Design review of a minibinder against an AraC-like ligand binding domain

The site on this target, an AraC-like ligand binding domain-containing protein, posed a mixed chemical problem. It combined nonpolar side chains, which a partner had to shield from water, with strand edges and glycine-rich loops, whose backbone needed hydrogen bonds once that water was gone.

Target sequence: MTPTALGAVVPENAVRFLGHDTHAHDEPHLVHVVAGTAELVADGAPLTLRTHESVWLAPGVPHSVRLPGGAMALGPVLSPGVEPPVRVHRLGVVPAVTDVLTAVLCAGPVTPEQVAPFRAALEEVLRGVTGDHFVLTLPSHPVARAVAEDARRGGATLEELADRRHASARHVQRLFVEETGLPFGRWRTRAHLNVAIARLRGGSQLDAAARAAGYATRAGLLRALSRETGQPVADLARDPLAVLDRAPRDAGRGTRAARPAERLSA

Starting binder, 73 residues: SKMKEFISELFDQVIEIAKEKGLEELVEVGEELKERHEKGEESEEAALLKALALLNILRGARDDFIIVFVSKP

Predicted complex (target, then binder):
Amino acid sequence: MTPTALGAVVPENAVRFLGHDTHAHDEPHLVHVVAGTAELVADGAPLTLRTHESVWLAPGVPHSVRLPGGAMALGPVLSPGVEPPVRVHRLGVVPAVTDVLTAVLCAGPVTPEQVAPFRAALEEVLRGVTGDHFVLTLPSHPVARAVAEDARRGGATLEELADRRHASARHVQRLFVEETGLPFGRWRTRAHLNVAIARLRGGSQLDAAARAAGYATRAGLLRALSRETGQPVADLARDPLAVLDRAPRDAGRGTRAARPAERLSA
Amino acid sequence: SKMKEFISELFDQVIEIAKEKGLEELVEVGEELKERHEKGEESEEAALLKALALLNILRGARDDFIIVFVSKP
Repeated sequence: MTPTALGAVVPENAVRFLGHDTHAHDEPHLVHVVAGTAELVADGAPLTLRTHESVWLAPGVPHSVRLPGGAMALGPVLSPGVEPPVRVHRLGVVPAVTDVLTAVLCAGPVTPEQVAPFRAALEEVLRGVTGDHFVLTLPSHPVARAVAEDARRGGATLEELADRRHASARHVQRLFVEETGLPFGRWRTRAHLNVAIARLRGGSQLDAAARAAGYATRAGLLRALSRETGQPVADLARDPLAVLDRAPRDAGRGTRAARPAERLSA
Repeated sequence: SKMKEFISELFDQVIEIAKEKGLEELVEVGEELKERHEKGEESEEAALLKALALLNILRGARDDFIIVFVSKP
């Protein structure tokens, strides 16, 4: 069979057997595992996705997919402009993504008009889970940038992180204030809170979002959100996303957030 | 169980439609997945979603939104 025979029957929904060799799309797209394990190489780097995990790929990212052991994945192509924050963005398990894609499979839409609301719902979820609530500037100085990247992943002290780069904590702190408008501690707190907020927008429970952001309890997360947003803990406890969507401008920043929380796009 | 039988029937529909359309690679995939399901080699939820994904392909939606990657037999 020639490479185009199956595509001629179902051109936009052509089946990809055993995955595919390396290719790239002009559009952003998602790879989501329905069941089993998918082994990808994306932008030259290997990654493995398991049941309900997704990766979001920017336009032009070369990738290949292999599906050992009878796994199945979906590869929705997204509208232009629905792009991840980095070229290969691992989402992990996002319950709201799973819910939309499961609903698509159950409903079985067959016309573009029937597909459109599902595509819009998926895209709204994707915008919500990657839109940072607190707009954070990365430092431009190489040392401070490396410290910022390390701080997103853990709780090492500023002194420890600065020492790894042969710099004083005082120097790095000055760079954070000058280049981001925030002291390191507040910058890191907001970076961690952005993780929690993204998990909430993806449908995670408050306890799970708290743990993902490094908080031992939901109460600890709520207090930190209250401090950084100026919103009452009680309101955040009742409906954190509604409160975050109407949070006032970030008055302490040199550059205000370009847009409100992701509620409009959700 | 009734759910087990329902899922087997969905794979039968996949296989029948794929045969009617001359899509032999999909016939092979459908037959393999049906067999795995009947042997209990994966959860009923996974099998159900795989059967539904194959039916979506066979319905001929004209949109890149539903692109399915599967194992060959």

Every structure and every effect on binding described here was computed, not measured.

In the starting model, the binder's second and third helices lay against target F17, M72 and L105, while its C-terminal strand paired with target backbone. Each step applied one or more swaps to the template, meaning the best design up to that point. Residues belong to the binder unless marked as the target's.

Step 1. The model suggested that L33M, L54N and A61T together left affinity far lower than before. In the template, L54 on the third helix rested against target M72, loop residue A61 met target V110, and L33 grazed target G70. The variant could not be placed reliably. A polar amide facing methionine was a plausible cost, but no swap was tested alone. The starting design remained the template.

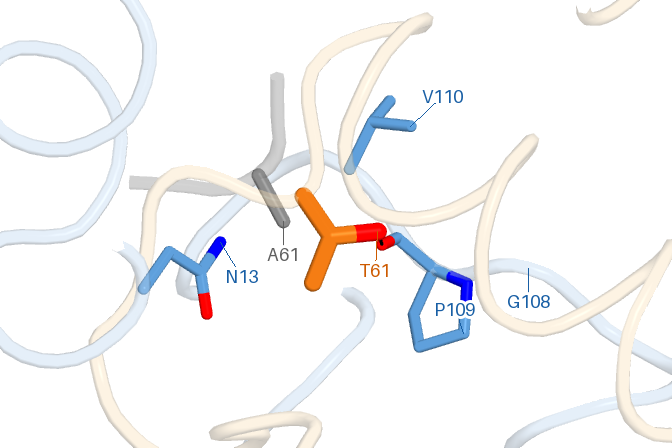
A61T near target G108, P109 and V110, with the old side chain in gray, the new one in orange and target residues in blue. These views use one predicted model apiece and draw its polar contacts as dashes; the discussion ignores those that don't recur across predictions.

Step 2. With L23F, S71R and K72R applied, predicted binding was reduced, and the swaps were dropped. S71, just past the strand, had hydrogen bonded to the backbone of target L67, G70 and A71, while K72 lay against target L18 and L23 against target L6. No dependable pose emerged. Arginine may have been too long for the turn that serine fitted, though the other swaps could also have contributed.

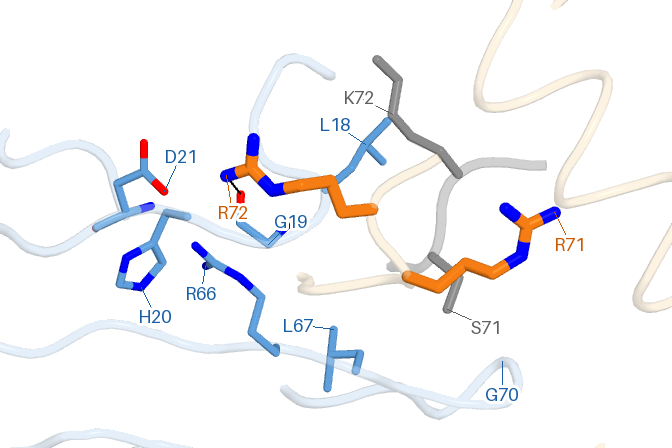
S71R and K72R with target L18, H20, L67 and G70.

Step 3. With L23F and L52K, the modelled hold on the target loosened, so the template stood. L52 on the third helix had covered target L105 and C106, where a charged lysine would be a poor substitute. That explanation stayed tentative, because the new complex was uncertain and L23F, beside target L6, was common to this loss and the previous one.

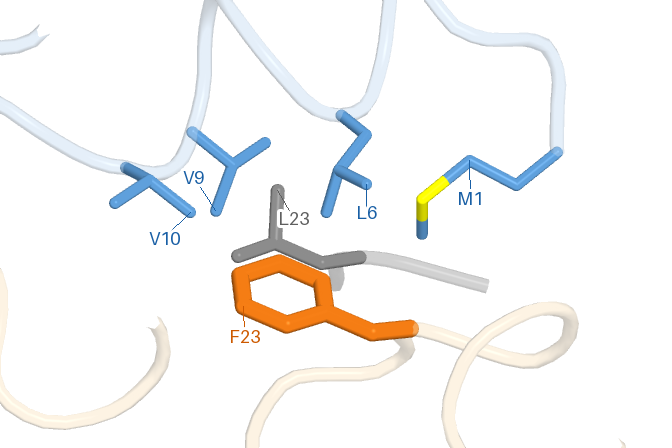
L23F with target M1, L6, V9 and V10.

Step 4. K50V weakened predicted binding and was set aside. From the third helix, lysine had lain along target M72 and hydrogen bonded to the backbone of target G70. The model gave no trustworthy arrangement for the variant, but valine lacks both the reach and the polar tip for that double role, and it is also less suited to a helix.

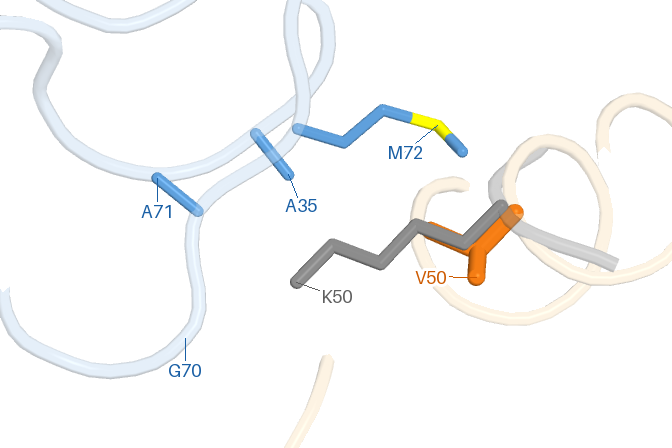
K50V with target A35, G70, A71 and M72.

Step 5. E25R in the binder was expected to lower affinity and was not kept. E25 on the second helix had leaned on target F17 without forming a salt bridge to the target. The charge reversal left the binder's placement in doubt, and the old contact did not explain the loss.

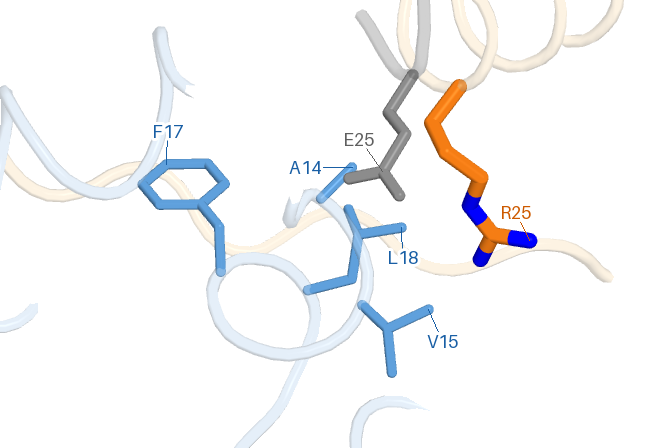
E25R with target V15, F17 and L18.

Step 6. The model suggested that D63Q left affinity about where it was. The loop aspartate had touched target V115, whereas glutamine lay against target E12, N13 and A14 and made a backbone hydrogen bond with that E12. I57 also gained contact with target N13, and L23 with target V10. These additions brought no evident net benefit, and the template kept D63.

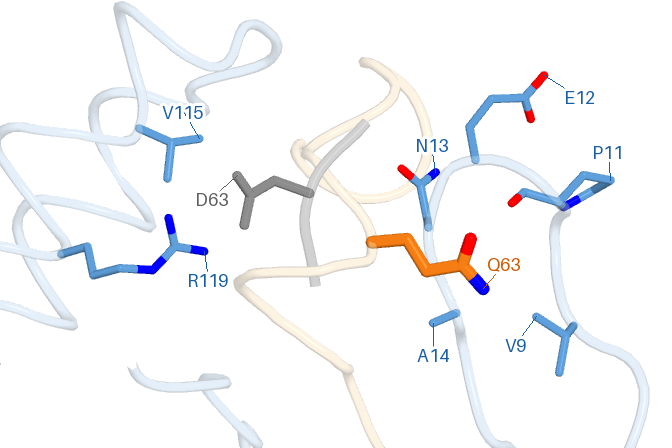
D63Q with target E12, N13, A14 and V115.

Step 7. With R36G applied, binding was predicted to be roughly maintained. The arginine on the second helix had hydrogen bonded to the backbone of target G69, and glycine made no lasting contact. Meanwhile R62 reached target V110, and K72 and P73 engaged target G70. Either the lost bond was worth little or these contacts made up for it. R36 stayed in the template.

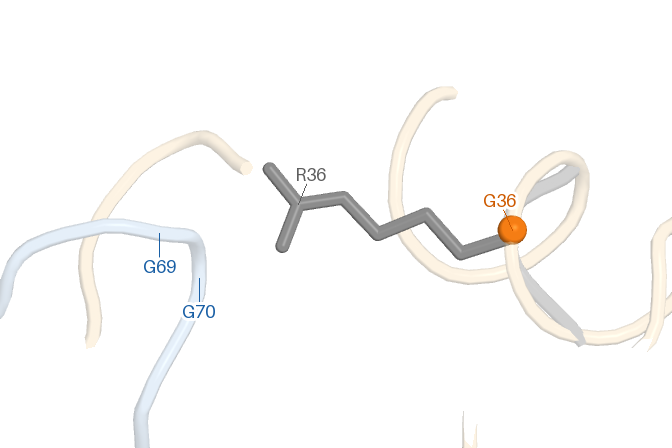
R36G with target G69 and G70.

Step 8. With E45D and A46L, the computed hold on the target loosened sharply, and both were discarded. These third-helix positions had only brushed the target, E45 at its H52 and A46 at its A35, and the variant had no reliable pose. Leucine may have lacked room, or aspartate may have destabilized the helix. A light contact was evidently no guarantee that a position could change freely.

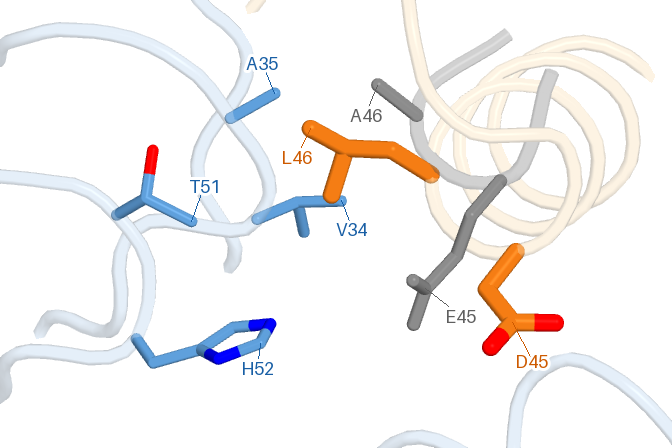
E45D and A46L with target V34, A35 and H52.

Step 9. I66L improved predicted binding and entered the template. At the start of the strand, isoleucine had rested on target V104, whereas leucine settled against target L74 and P76. The two residues have the same size and similar hydrophobicity, so the gain probably came from shape, with the branch moved one carbon outward. It came despite S71 losing its hydrogen bonds to target G70 and A71.

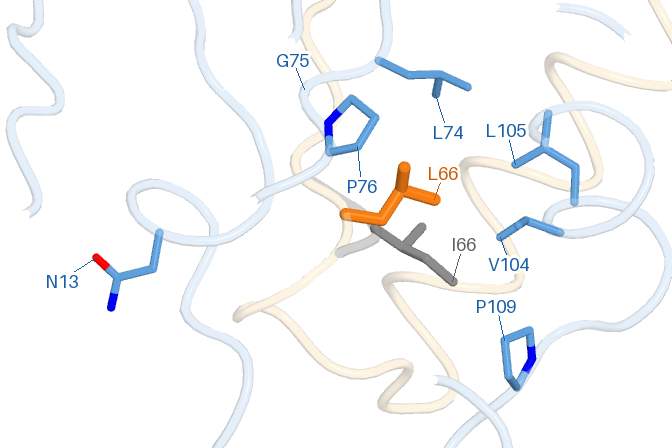
I66L with target L74, P76 and V104.

Step 10. L23D and E32F in the binder were expected to raise affinity, and both were carried forward. Loop residue L23 had by then been lying against target P11, a contact that aspartate gave up. On the second helix, E32 had no steady partner, while phenylalanine just reached target G69 and G70. R62 also gained a hydrogen bond to the backbone of target P109. A flat ring can cover glycine backbone well, but the contact was faint and neither swap could be credited alone.

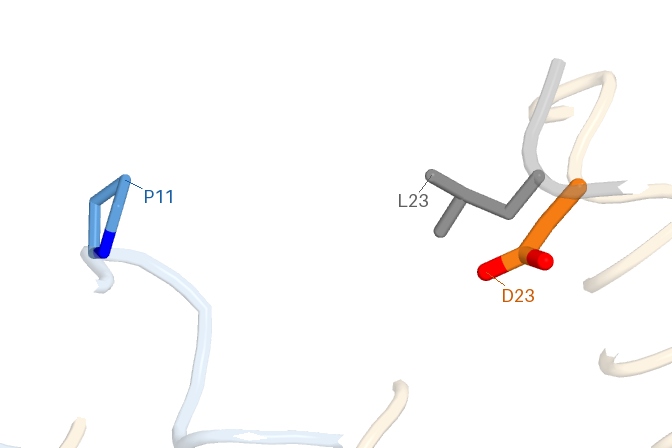
L23D with target P11.

Step 11. The model suggested that L66Y left affinity essentially unchanged, so leucine stayed. In this template L66 only skimmed target N13 and V104, and tyrosine sat more fully on the latter. L49 gained contact with target T102, while R62 lost its bond to target P109. The position appeared to have room for a ring, with gains and losses perhaps cancelling.

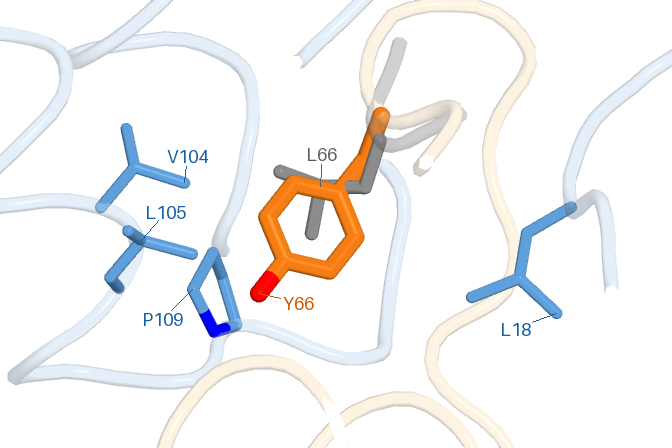
L66Y with target V104, L105 and P109.

Step 12. With V29A applied, modelled binding was reduced, and valine was retained. Both residues touched target F17 from the second helix, but alanine presumably buried less of the ring. R62 also traded its hydrogen bond to target P109 for contact with target P112, so the cost may not have been wholly local.

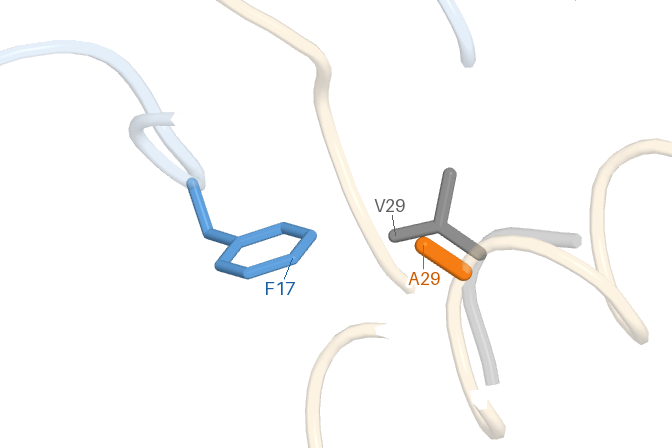
V29A with target F17.

Step 13. With V70A, the predicted hold on the target tightened, and the variant became the template. Valine in the strand had paired with the backbone of target R16 and touched target F17 and M72. Alanine made only glancing contact with target L67, A71 and M72. Elsewhere N56 gained packing on target L105, and R62 exchanged its bond to target P109 for contact with target T111 and P112, while F65 lost target P76 and L122. The local contacts did not explain the gain, though a smaller side chain may have let the strand settle differently.

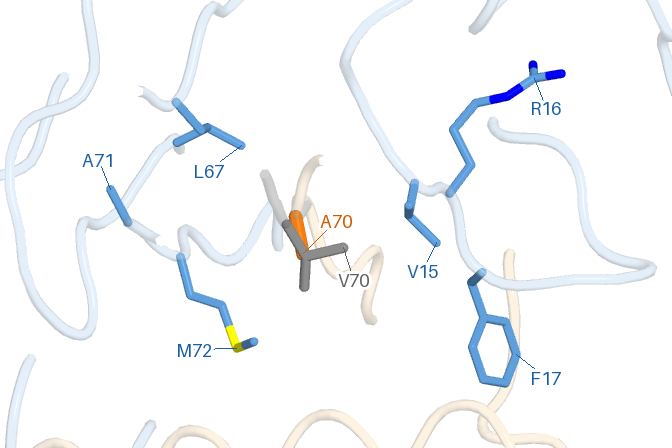
V70A with target R16, F17, L67 and M72.

Step 14. D63P, D64E and P73E greatly weakened predicted binding and were rejected. The backbone of D64 had hydrogen bonded to target R119, which E64 only grazed. Position 63 moved from the edge of target V77 to target P3, and E73 brushed target G69 and G70 where proline had been free. The binder shifted, and F65 lost its backbone bond to target V77 even as it regained target P76 and L122. Distortion of this loop was one possible cause, but the swaps were confounded.

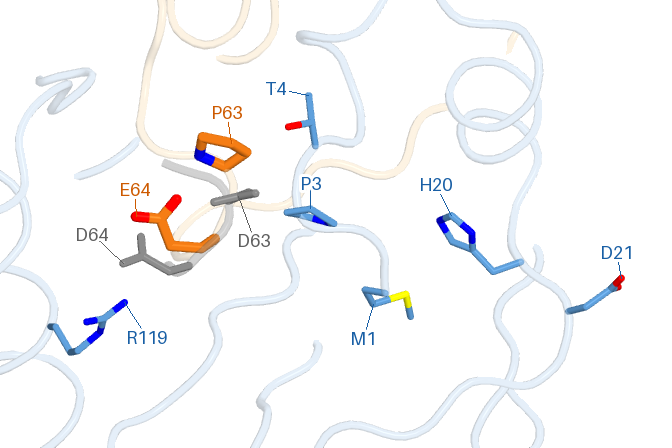
D63P and D64E with target P3, H20 and R119.

Step 15. D63P and P73E, with D64 left in place, were still expected to lower affinity greatly, and the template stood. P63 scarcely reached target N13, where aspartate had skimmed target V77, and position 73 had no stable partner before or after. N56 lost its packing on target L105. D64E was therefore not needed for a large loss, which these small contact changes explained poorly.

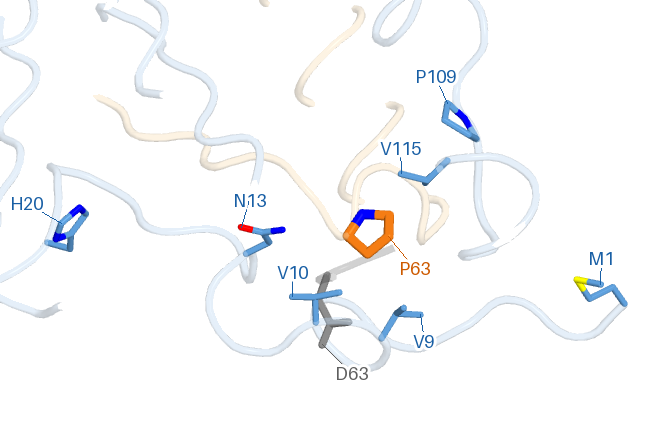
D63P with target N13, H20 and V115.

Step 16. The model suggested that P73E alone left affinity far lower, so proline stayed. The terminal glutamate barely reached target G69 and G70, and the larger changes were remote. D64 and F65 lost their backbone bonds to target R119 and V77, and N56 slipped off target L105, although E25 and V29 gained contact with target F17. This swap could thus have accounted for the two preceding losses, leaving the effect of D63P unresolved. How it acted was unclear.

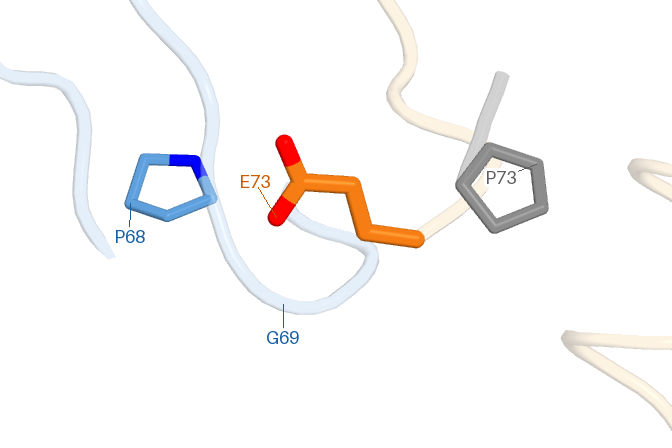
P73E with target P68 and G69.

Step 17. With L33Y, R62F and P73E applied, predicted binding was enhanced, and all three entered the template. L33 had touched only target G70, and tyrosine added target M72 and a hydrogen bond to the backbone of target A71. R62 had stretched across target V110, T111, P112 and V115, whereas phenylalanine lay on target V104, L105 and P109, with a backbone bond to that proline. D64 gained a salt bridge with target R119, and R36 a bond to target G69. Position 73 still had no steady contact. Given step 16, one or both aromatic swaps probably outweighed or removed the cost of P73E.

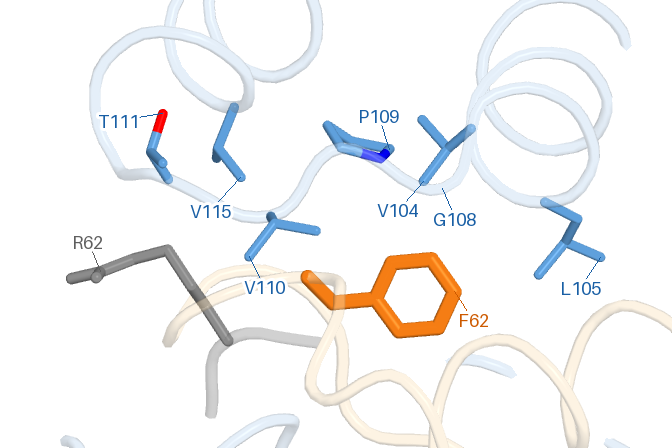
R62F with target V104, L105, P109 and V110.

Step 18. With K50Y and A70G, the computed hold on the target loosened greatly, and neither was kept. Tyrosine touched target A35 and M72 but lacked the lysine's hydrogen bond to target G70. The backbone partner of position 70 changed from target V15 to target A71. The whole binder shifted, taking Y33 off target M72 and L49 off target V34 and L105. The lost lysine bond, a more flexible strand, or both may have been responsible.

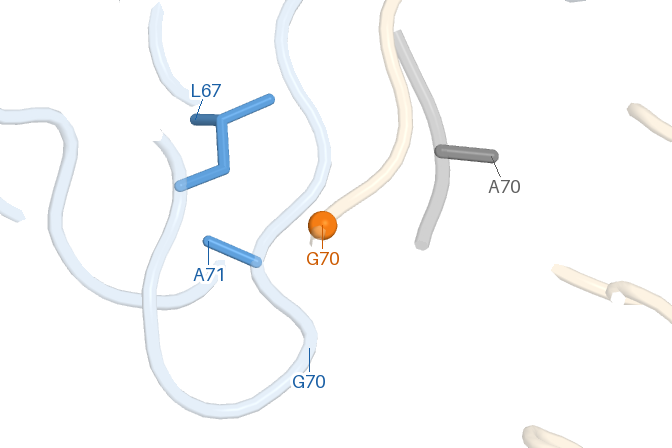
A70G with target L67, G70 and A71, the old binder laid onto the new pose.

The best design was the template from step 17, predicted to bind far better than the start. It carried L23D, E32F, L33Y, R62F, I66L, V70A and P73E, and its interface was modelled with confidence.

Final binder: SKMKEFISELFDQVIEIAKEKGDEELVEVGEFYKERHEKGEESEEAALLKALALLNILRGAFDDFLIVFASKE

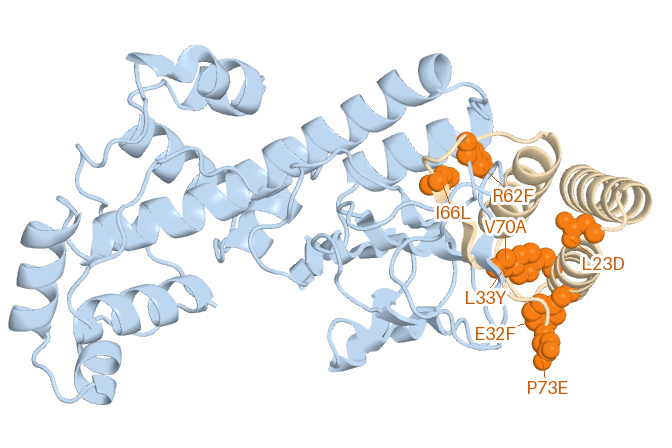
The whole final complex, with the target in pale blue, the binder in pale orange and side chains that differ from the start as orange spheres.

The predictions favored nonpolar cover over the target's helices and the adjoining strands. F62 lay on target V104, L105 and P109, and F65 sat among target P76, V104, V115, F118 and L122, although F65 was never varied. L49 and L52 covered target V34, L105 and C106, while A53 and L54 met target M72. Leucine was preferred to isoleucine at position 66, with tyrosine tolerated, and valine was preferred to alanine at 29.

They also favored partners for the target's exposed backbone. Binder residues 67 to 70 paired with target G75, F17, A73 and V15, with alanine preferred to valine at 70. Around target G69 to M72, the best design used long or aromatic side chains with hydrogen-bonding tips, namely K50, Y33 and R36, though the arginine had appeared dispensable when tested. An acidic residue at 64 complemented target R119.

The predictions argued against valine at 50, arginine at 25 and P73E on its own, despite its presence in the final sequence. On weaker evidence, drawn from combined swaps, they also disfavored polar residues at 52 and 54, added bulk at 46 and 71, tyrosine at 50 and glycine in the strand.